A tryptophan on one strand of this target, just before a loop carrying two adjacent cysteines, is what catches the eye: a broad aromatic face with acidic residues close by. The target is a DUF4178 domain-containing protein from Sphingomonadaceae, and the binder is a nanobody.

Target sequence: MIGQPVWGAEQGYGSFLSLQFGSPKLIVKEWQSASRGQQRRAYVQGDWTVWIYCCEWRFLMQGSQIAWSEDSRDDIARATGILNGQKLIAIQTSRTDGRSTLRFDLGGLLETWPVGDDSTEEQWFIYSSDEVFGFRADGHFSRQLPDTPREKERWAPLG

Starting nanobody: EVQLVESGGGLVQPGGSLRLSCTASGMYSRPIGMGWYRQAPGNQRELAATIDPRGKTHYADSVKGRFTISRDKNTVYLQMNSLKPEDTAVYYCHLVVRIFFLLDEEYWGQGTQVTVSS

A model of the two together, with the target as the first chain:
């Protein structure tokens, strides 16, 4: 996904960001919901999805902060609108403080950092059709098949 | 399977306090929100309070300043102070999880009755 433009950047449920990359595909899923019975949902999914999860984040353009994770939905939507279309050129992570940086080719920079003291908090993930990569506040990572049960996920030190 | 076990409801006088708790058990994907909804007789279920895994909270205007939501691991609490008769309702625990890519799933507790009456 390096060199690919981000699309579908948006704030999802609970103030989390999703960034999509690669070719869009229509996905239709059906399942039995415990509370609502039969459900069917259609959505568009890219080859890769970055999910910013249990961390703080901010988005900058040319060094100026546009929005951060505690801003209103309207302010965040403006930031994701500016981000959409920029090409990802680098992802950098820190083993020591759990920070990460996604750098984009038109001056966009997305930074993440841990919330609170729990060093096992999961910061972000990259989902693809054949694997899920995850990054933790303590610099540990996981690489699993997409349907791996959560209790079977393995976490190892990053590099 | 996911189960939500609620406790802490009951009968209380106006101005009183109650603390609801809800513990999520079973195997579930990553949580993206927990909270409390309430339903008074003849009304639709409405949001009271939510908290996400980062600790970010949201409250309905009708309960701001009186209710406090908090979380400890798989347990969420609702501290209800300065209770009013209009807070009388069945309170439902709610859990939302991300199950795969962009799909979310939600779970509800069975509900616990809170009655504010003299």
């Amino acid at each position: 996904m390096i060199g690919q433009p981000v699309w579908g950047a948006e704030q999802g449920y609970g103030s989390f960001l999703s960034l999509q990359f690669g070719s869009p595909k229509l996905i239709v899923k059906e399942w039995q919901s415990a509370s609502r019975g039969q459900q069917r949902r259609a959505y568009v999914q890219g080859d890769w999805t970055v999910w910013i999860y249990c961390c703080e984040w901010r988005f900058l353009m040319q060094g100026s902060q546009i929005a951060w994770s505690e801003d209103s939905r309207d302010d965040i939507a403006r930031a994701t609108g500016i981000l959409n279309g920029q090409k990802l050129i680098a992802i950098q992570t820190s083993r020591t403080d759990g920070r990460s940086t996604l750098r984009f080719d038109l001056g966009g920079l997305l930074e993440t950092w841990p919330v609170g003291d729990d060093s096992t908090e999961e910061q972000w993930f990259i989902y693809s059709s054949d694997e899920v990569f995850g990054f933790r506040a303590d610099g540990h990572f996981s690489r699993q098949l997409p349907d791996t049960p959560r209790e079977k996920e393995r976490w190892a030190p990053l590099g | 399977e996911v189960q939500l076990v609620e406790s802490g409801g009951g009968l209380v006088q106006p101005g009183g306090s109650l603390r609801l708790s809800c513990t999520a058990s079973g195997m579930y994907s990553r949580p993206i929100g927990m909270g409390w909804y309430r339903q008074a007789p003849g009304n639709q279920r409405e949001l009271a309070a939510t908290i996400d895994p980062r600790g970010k909270t949201h409250y309905a205007d009708s309960v701001k300043g009186r209710f406090t939501i908090s979380r400890d691991k798989n347990t969420v609490y609702l501290q209800m102070n300065s209770l009013k008769p209009e807070d009388t309702a069945v309170y439902y625990c709610h859990l939302v999880v991300r199950i795969f890519f962009l799909l979310d799933e939600e779970y509800w507790g069975q509900g616990t009755q809170v009655t504010v009456s003299s």

Structures and binding effects here are all computed; nothing has been measured. Numbering simply runs along each chain as shown, not by an antibody scheme.

The tryptophan is target W51. In the starting design, binder R30 (CDR1) lies against W51, Y53 and F125 and forms salt bridges with target E122 and E153, despite having R150 nearby. In CDR2, P53 and R54 cover F16 and the C54/C55 loop. CDR3 runs along the strands, with L103 against K29, W31, R41 and Y43, and E106 paired with R36. Each mutant below starts from the working design, meaning the best one so far.

## Mutant 1: Y28F, R30A, P53T, L102A

The Y28F/R30A/P53T/L102A variant's affinity for the target is predicted to be far lower than that of the working design, which stays as it is. In CDR1, R30 gives up both salt bridges and its contacts with F125 and R150; A30 keeps only W51 and Y53. In CDR2, T53 makes just slight contact where P53 covered F16, Y53 and C54. F28 touches R150 as lightly as Y28 did, and A102 in CDR3 still meets Y43. The likeliest reason is the lost positive charge beside two glutamates, though the P53 swap could share the blame.

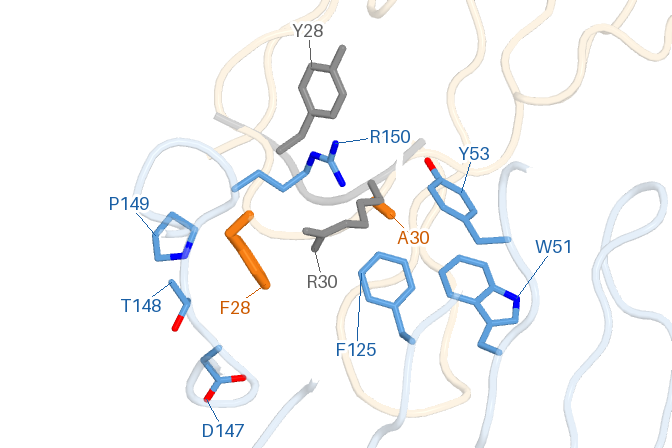
Close-up of R30A and Y28F, with old side chains gray, new ones orange, and target residues including W51, Y53, F125 and R150 blue. Dashes in these pictures mark polar contacts in a single prediction; a bond that most other predictions lack is treated as absent in the text.

## Mutant 2: Y28T, R54K, F100Y, E105D

Carrying Y28T, R54K, F100Y and E105D, the binder is predicted to form a stronger interaction with the target than the working design does. All four swaps are carried forward. In CDR2, K54 loses R54's salt bridge with E56 but hydrogen-bonds to S15 and keeps its bond to the backbone of C55. In CDR3, Y100 stays on K29 and adds Y43, while D105 keeps its hydrogen bonds to W31 and S33 and gains a salt bridge with R36. T28 has only slight contact, as Y28 did. The new polar contacts probably help, but nothing here separates the four.

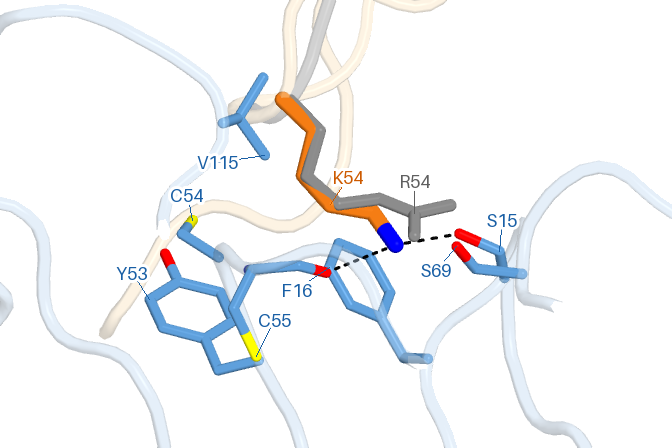
Close-up of R54K beside target residues S15, F16, C54, C55 and V115.

## Mutant 3: I32L, D52L, F101L

With I32L, D52L and F101L in place, the complex is expected to form about as readily as before, so the working design is unchanged. L32 in CDR1 keeps all of I32's contacts: Y13, F16 and W51. In CDR2, D52 hardly met the target, whereas L52 rests on Y13. L101 in CDR3 trades Y43 for Y127 and holds Q45 and T49. These are mostly greasy-for-greasy exchanges, which may be why little changes.

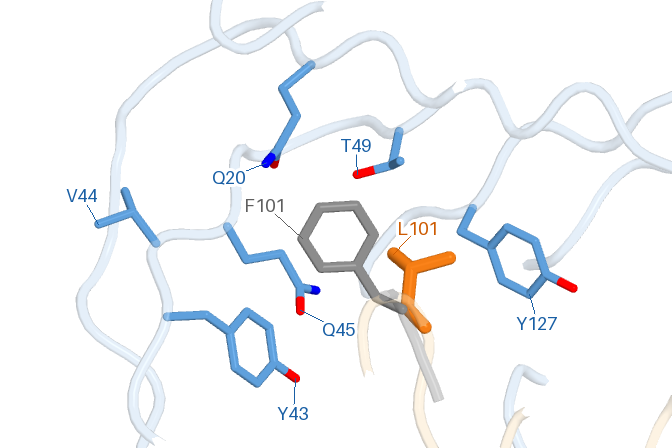
Close-up of F101L beside target residues Y43, Q45, T49 and Y127.

## Mutant 4: R30W, K54H, L102Y, E106S

Following R30W, K54H, L102Y and E106S, the target is predicted to be bound much worse than by the working design, which stands. W30 covers W51, Y53, F125 and R150 and even adds E153, but has no charge to form the salt bridges. H54 loses the S15 hydrogen bond and the contacts with F16 and C54. Y102 gains hydrogen bonds to E10 and Q20, while S106 drops the contact with R36. The result suggests that aromatic bulk at 30 doesn't replace a positive charge, though the other swaps muddy that reading.

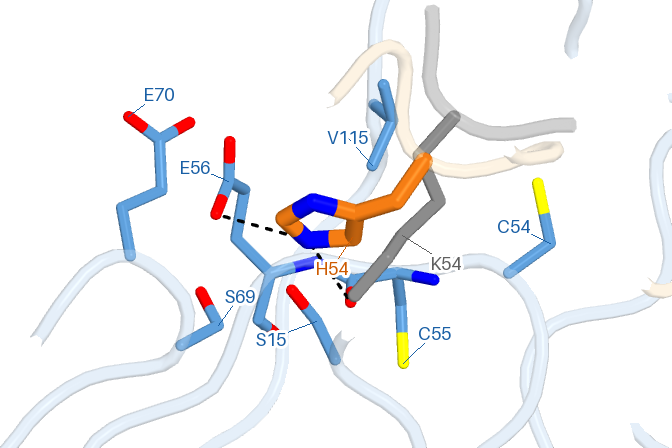
Close-up of K54H beside target residues S15, C54, C55, E56, E70 and V115.

## Mutant 5: P53L, I99H, F101M

Annotation for the binder: P53L, I99H and F101M together are predicted to make it bind the target far worse, and none is kept. L53 in CDR2 still meets Y53 and C54 but not F16. In CDR3, I99 sat against W31, and H99 finds no steady partner. M101 keeps Q45 but loses Y43 and T49. Putting a polar histidine where a greasy side chain met a tryptophan is a plausible cause, but all three positions lose contacts.

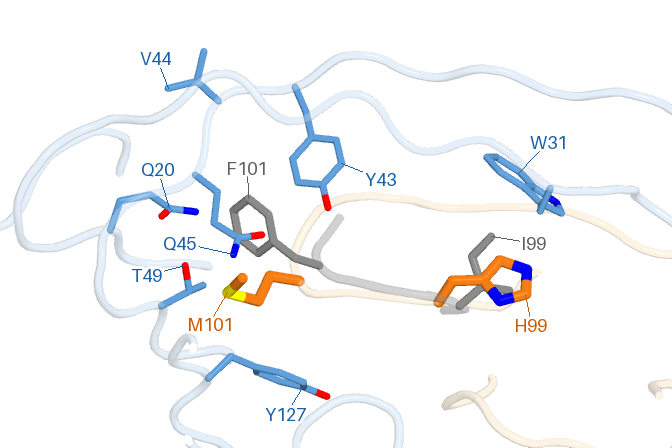
Close-up of F101M and I99H beside target residues W31, Y43, Q45 and T49.

## Mutant 6: P31Y, V96I, L103Y

It is P31Y, V96I and L103Y being evaluated, and the resulting binder is predicted to be about as tight as the working design, which remains in place. Y31 in CDR1 keeps the hydrogen bond from its backbone to Y53. I96 in CDR3 makes firmer contact with Y13 than V96 did. Y103 holds on to Y43 but gives up K29, W31 and R41. The contacts don't explain why that last loss costs so little; gains elsewhere, such as T28 meeting D147 and T148, may offset it.

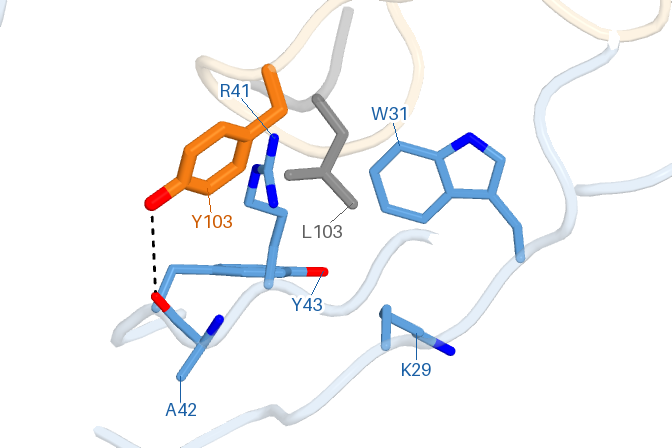
Close-up of L103Y beside target residues K29, W31, R41 and Y43.

## Mutant 7: S29L, R30H, I99V, D105E

The S29L/R30H/I99V/D105E variant's affinity is estimated to be far lower than that of the working design, which carries on unchanged. H30 keeps the aromatic contacts and hydrogen-bonds to E122 and R150, but the salt bridges with E122 and E153 are gone. V99 loses W31. E105 keeps S33 and R36 but not its hydrogen bond to W31, and L29 adds only slight contact. Histidine is mostly uncharged at neutral pH, so it is probably a poor stand-in for arginine beside these glutamates.

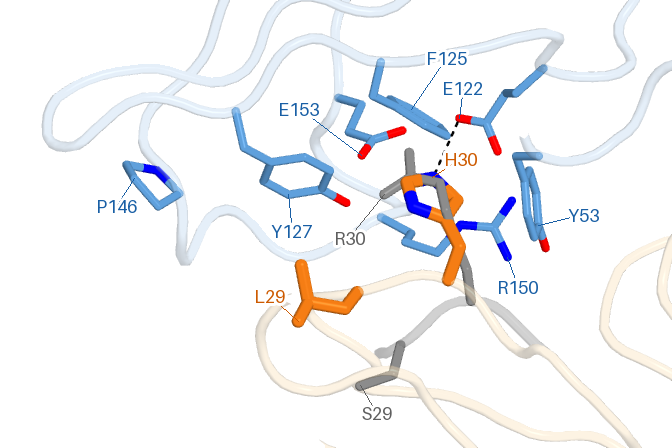
Close-up of R30H and S29L beside target residues Y53, E122, F125, R150 and E153.

## Mutant 8: R30V, I32W, D105Y

Carrying R30V, I32W and D105Y, the binder is predicted to form a much weaker interaction with the target than the working design, which is retained. The whole pose shifts. V30 still touches W51, Y53, F125 and R150, but without salt bridges. W32 stays on Y13 and F16 and loses W51. Y105 has no steady contact, so D105's links to W31, S33 and R36 all vanish. Two acid-base pairings disappear at once, at 30 and at 105, which probably accounts for much of the drop.

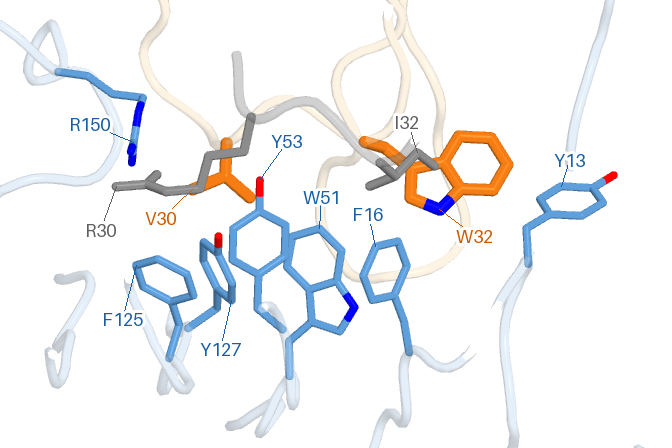
Close-up of R30V and I32W beside target residues Y13, F16, W51, F125 and R150.

## Mutant 9: R30P, K54A, L103I

With R30P, K54A and L103I, the complex is expected to form less readily, and the working design holds. P30 reaches the same four residues as V30 did, again without charge. A54 hardly meets C54 and V115, and both of K54's hydrogen bonds, to S15 and to the backbone of C55, are lost. I103 keeps every contact of L103. The likely cost lies in the polar links lost at 30 and 54, in unknown proportion.

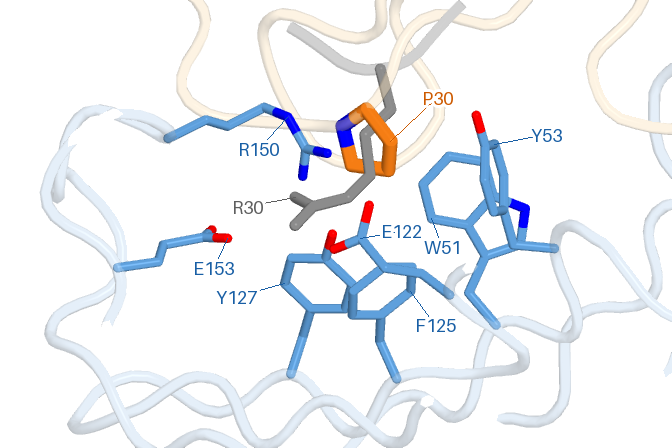
Close-up of R30P beside target residues W51, Y53, E122, F125, R150 and E153.

## Mutant 10: I32V, K54N, F101Y, L103F

Following I32V, K54N, F101Y and L103F, the target is predicted to be bound worse than by the working design, which stays. Yet the contacts look healthy. V32 and F103 keep all their partners, and N54 holds S15 and the backbone of C55 while adding the backbone of Y53. Y101 loses Y43 and T49 but gains Y127 and a hydrogen bond to the backbone of S128. The contacts don't explain this result.

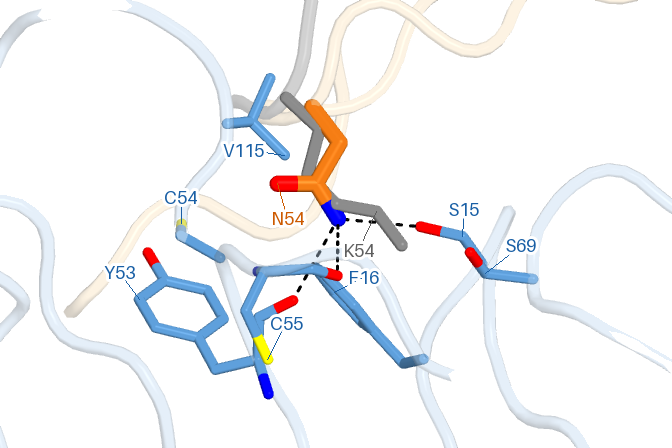
Close-up of K54N beside target residues S15, Y53, C54, C55 and V115.

## Mutant 11: P53V, F101I, E106D

Annotation for the binder: P53V, F101I and E106D are predicted to make it bind the target about the same, so the working design doesn't change. V53 covers F16, Y53 and C54 just as P53 did. I101 keeps Q45 and T49 and adds Y127. D106 keeps its backbone hydrogen bond to S35 and forms a salt bridge with R36. Size and greasiness are roughly preserved at 53 and 101, and charge at 106, which fits a neutral outcome.

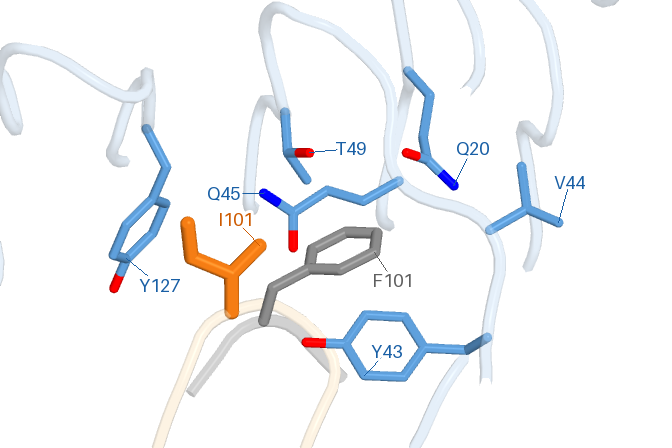
Close-up of F101I beside target residues Y43, Q45, T49 and Y127.

## Mutant 12: R30F, F101S, L103I

It is R30F, F101S and L103I being evaluated, and the resulting binder is predicted to be looser than the working design, which is kept. F30 lies against W51, Y53, E122, F125 and R150, but can't form a salt bridge. S101 hydrogen-bonds to Q45 and touches T49 and Y127, with Y43 lost. I103 again matches L103. The missing charge at 30 is a reasonable suspect, alongside the small polar side chain at 101.

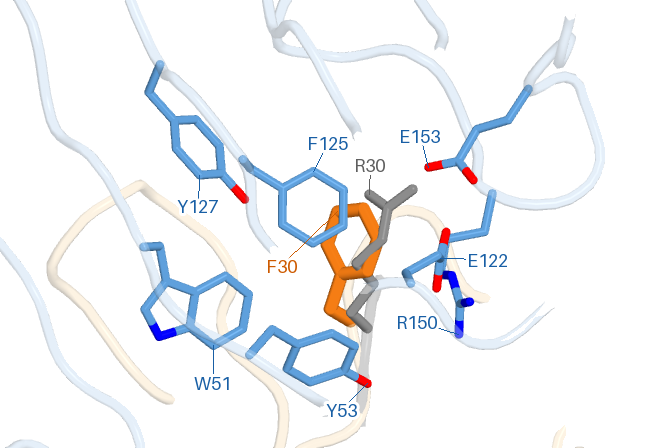
Close-up of R30F beside target residues W51, Y53, E122, F125, R150 and E153.

## Mutant 13: P31F, R98L, L102N

The P31F/R98L/L102N variant's affinity for the target is estimated to be higher than that of the working design, and all three swaps are carried forward. F31 keeps the backbone hydrogen bond to Y53, and L98 in CDR3 stays against W51 as R98 did. The clearest change is at 102: L102 hardly met E10 and S18, while N102 hydrogen-bonds to E10 and, through its backbone, to Y13. K54 also gains salt bridges with E56 and E70. A polar side chain probably suits E10 better than leucine, but the three swaps are not separated.

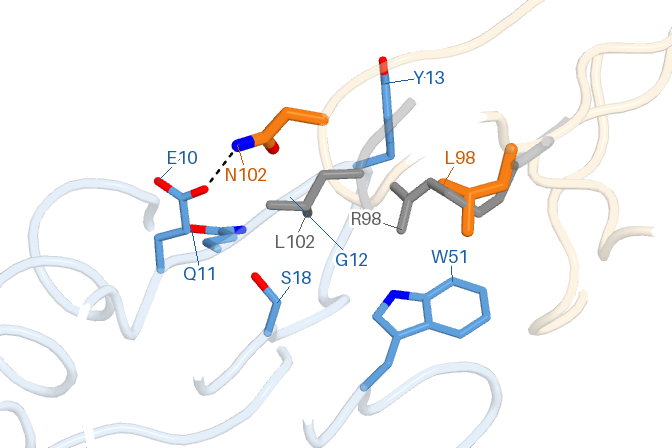
Close-up of L102N and R98L beside target residues E10, Y13, S18 and W51.

## Mutant 14: S29D, F31L, D105E, E106N

Carrying S29D, F31L, D105E and E106N, the binder is predicted to form a weaker interaction with the target than the working design, which stands. L31 keeps the backbone bond to Y53, and D29 has only slight contact. E105 gains a salt bridge with R36 but loses its hydrogen bond to W31. N106 has no steady contact, where E106 held S35 and paired with R36. Neutral asparagine can't supply that charge, a likely part of the loss.

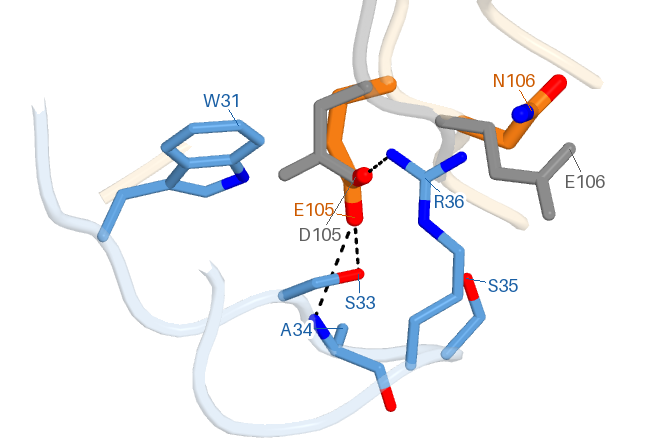
Close-up of D105E and E106N beside target residues W31, S33, S35 and R36.

## Mutant 15: S29I, R30L, P53A, K56R

With S29I, R30L, P53A and K56R, the complex is expected to form much less readily, and the working design is unchanged. L30 keeps only Y53 and F125, losing W51, R150 and both salt bridges. A53 meets Y53 alone. R56 preserves K56's salt bridge with E70, and I29 adds nothing firm. Lost charge at 30 and lost coverage at 53 are the probable causes, and they can't be told apart.

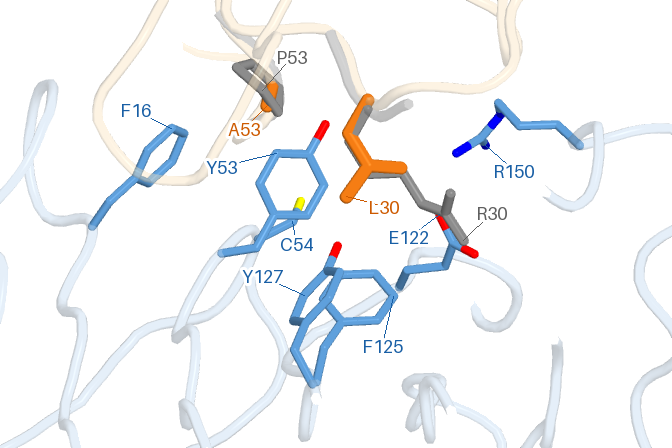
Close-up of R30L and P53A beside target residues F16, Y53, C54, E122, F125 and R150.

## Where it ends up, and what this target wants

The best design overall is the one from mutant 13, predicted to bind better than the start, with moderate confidence in its interface. It carries Y28T, P31F, R54K, R98L, F100Y, L102N and E105D.

Final nanobody: EVQLVESGGGLVQPGGSLRLSCTASGMTSRFIGMGWYRQAPGNQRELAATIDPKGKTHYADSVKGRFTISRDKNTVYLQMNSLKPEDTAVYYCHLVVLIYFNLDDEYWGQGTQVTVSS

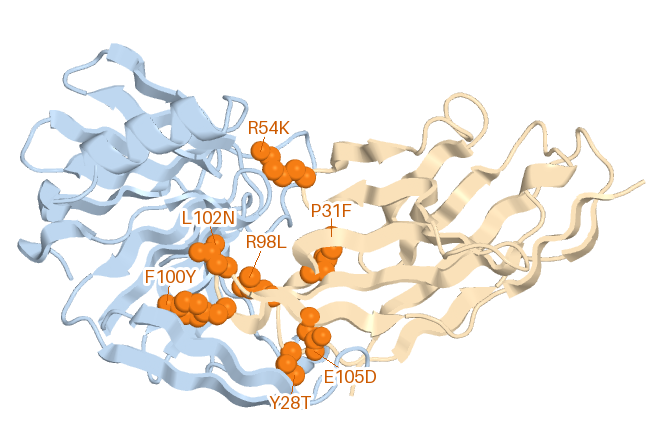
The whole final complex, target pale blue and binder pale orange, with the side chains that differ from the start as orange spheres.

The predictions favor an arginine at binder position 30, flat against W51, Y53 and F125 and paired with E122 and E153. All seven replacements, whether small, greasy or aromatic, come with a predicted loss, though always alongside other swaps. At 106 they favor an acid facing R36: aspartate is tolerated, while the mutants with serine or asparagine do worse. At 105, aspartate is in both improved designs, and glutamate or tyrosine appears only in weaker ones.

At 54, lysine looks best placed to reach S15, the C55 backbone and nearby E56 and E70; histidine, alanine and asparagine all sit in weaker mutants. Position 53 wants compact, greasy cover over F16, Y53 and C54, which proline and valine both give. Position 99 seems to want isoleucine against W31. Asparagine at 102 suits E10, though only one mutant supports it. Positions 101 and 103 are more forgiving, since leucine or isoleucine at 101 and tyrosine at 103 appear in mutants that hold level.

What to avoid is trading away charge next to E122, E153 or R36, even for a side chain that fills the same space. Because every mutant combines several swaps, these are leanings, and single swaps would be the way to test them.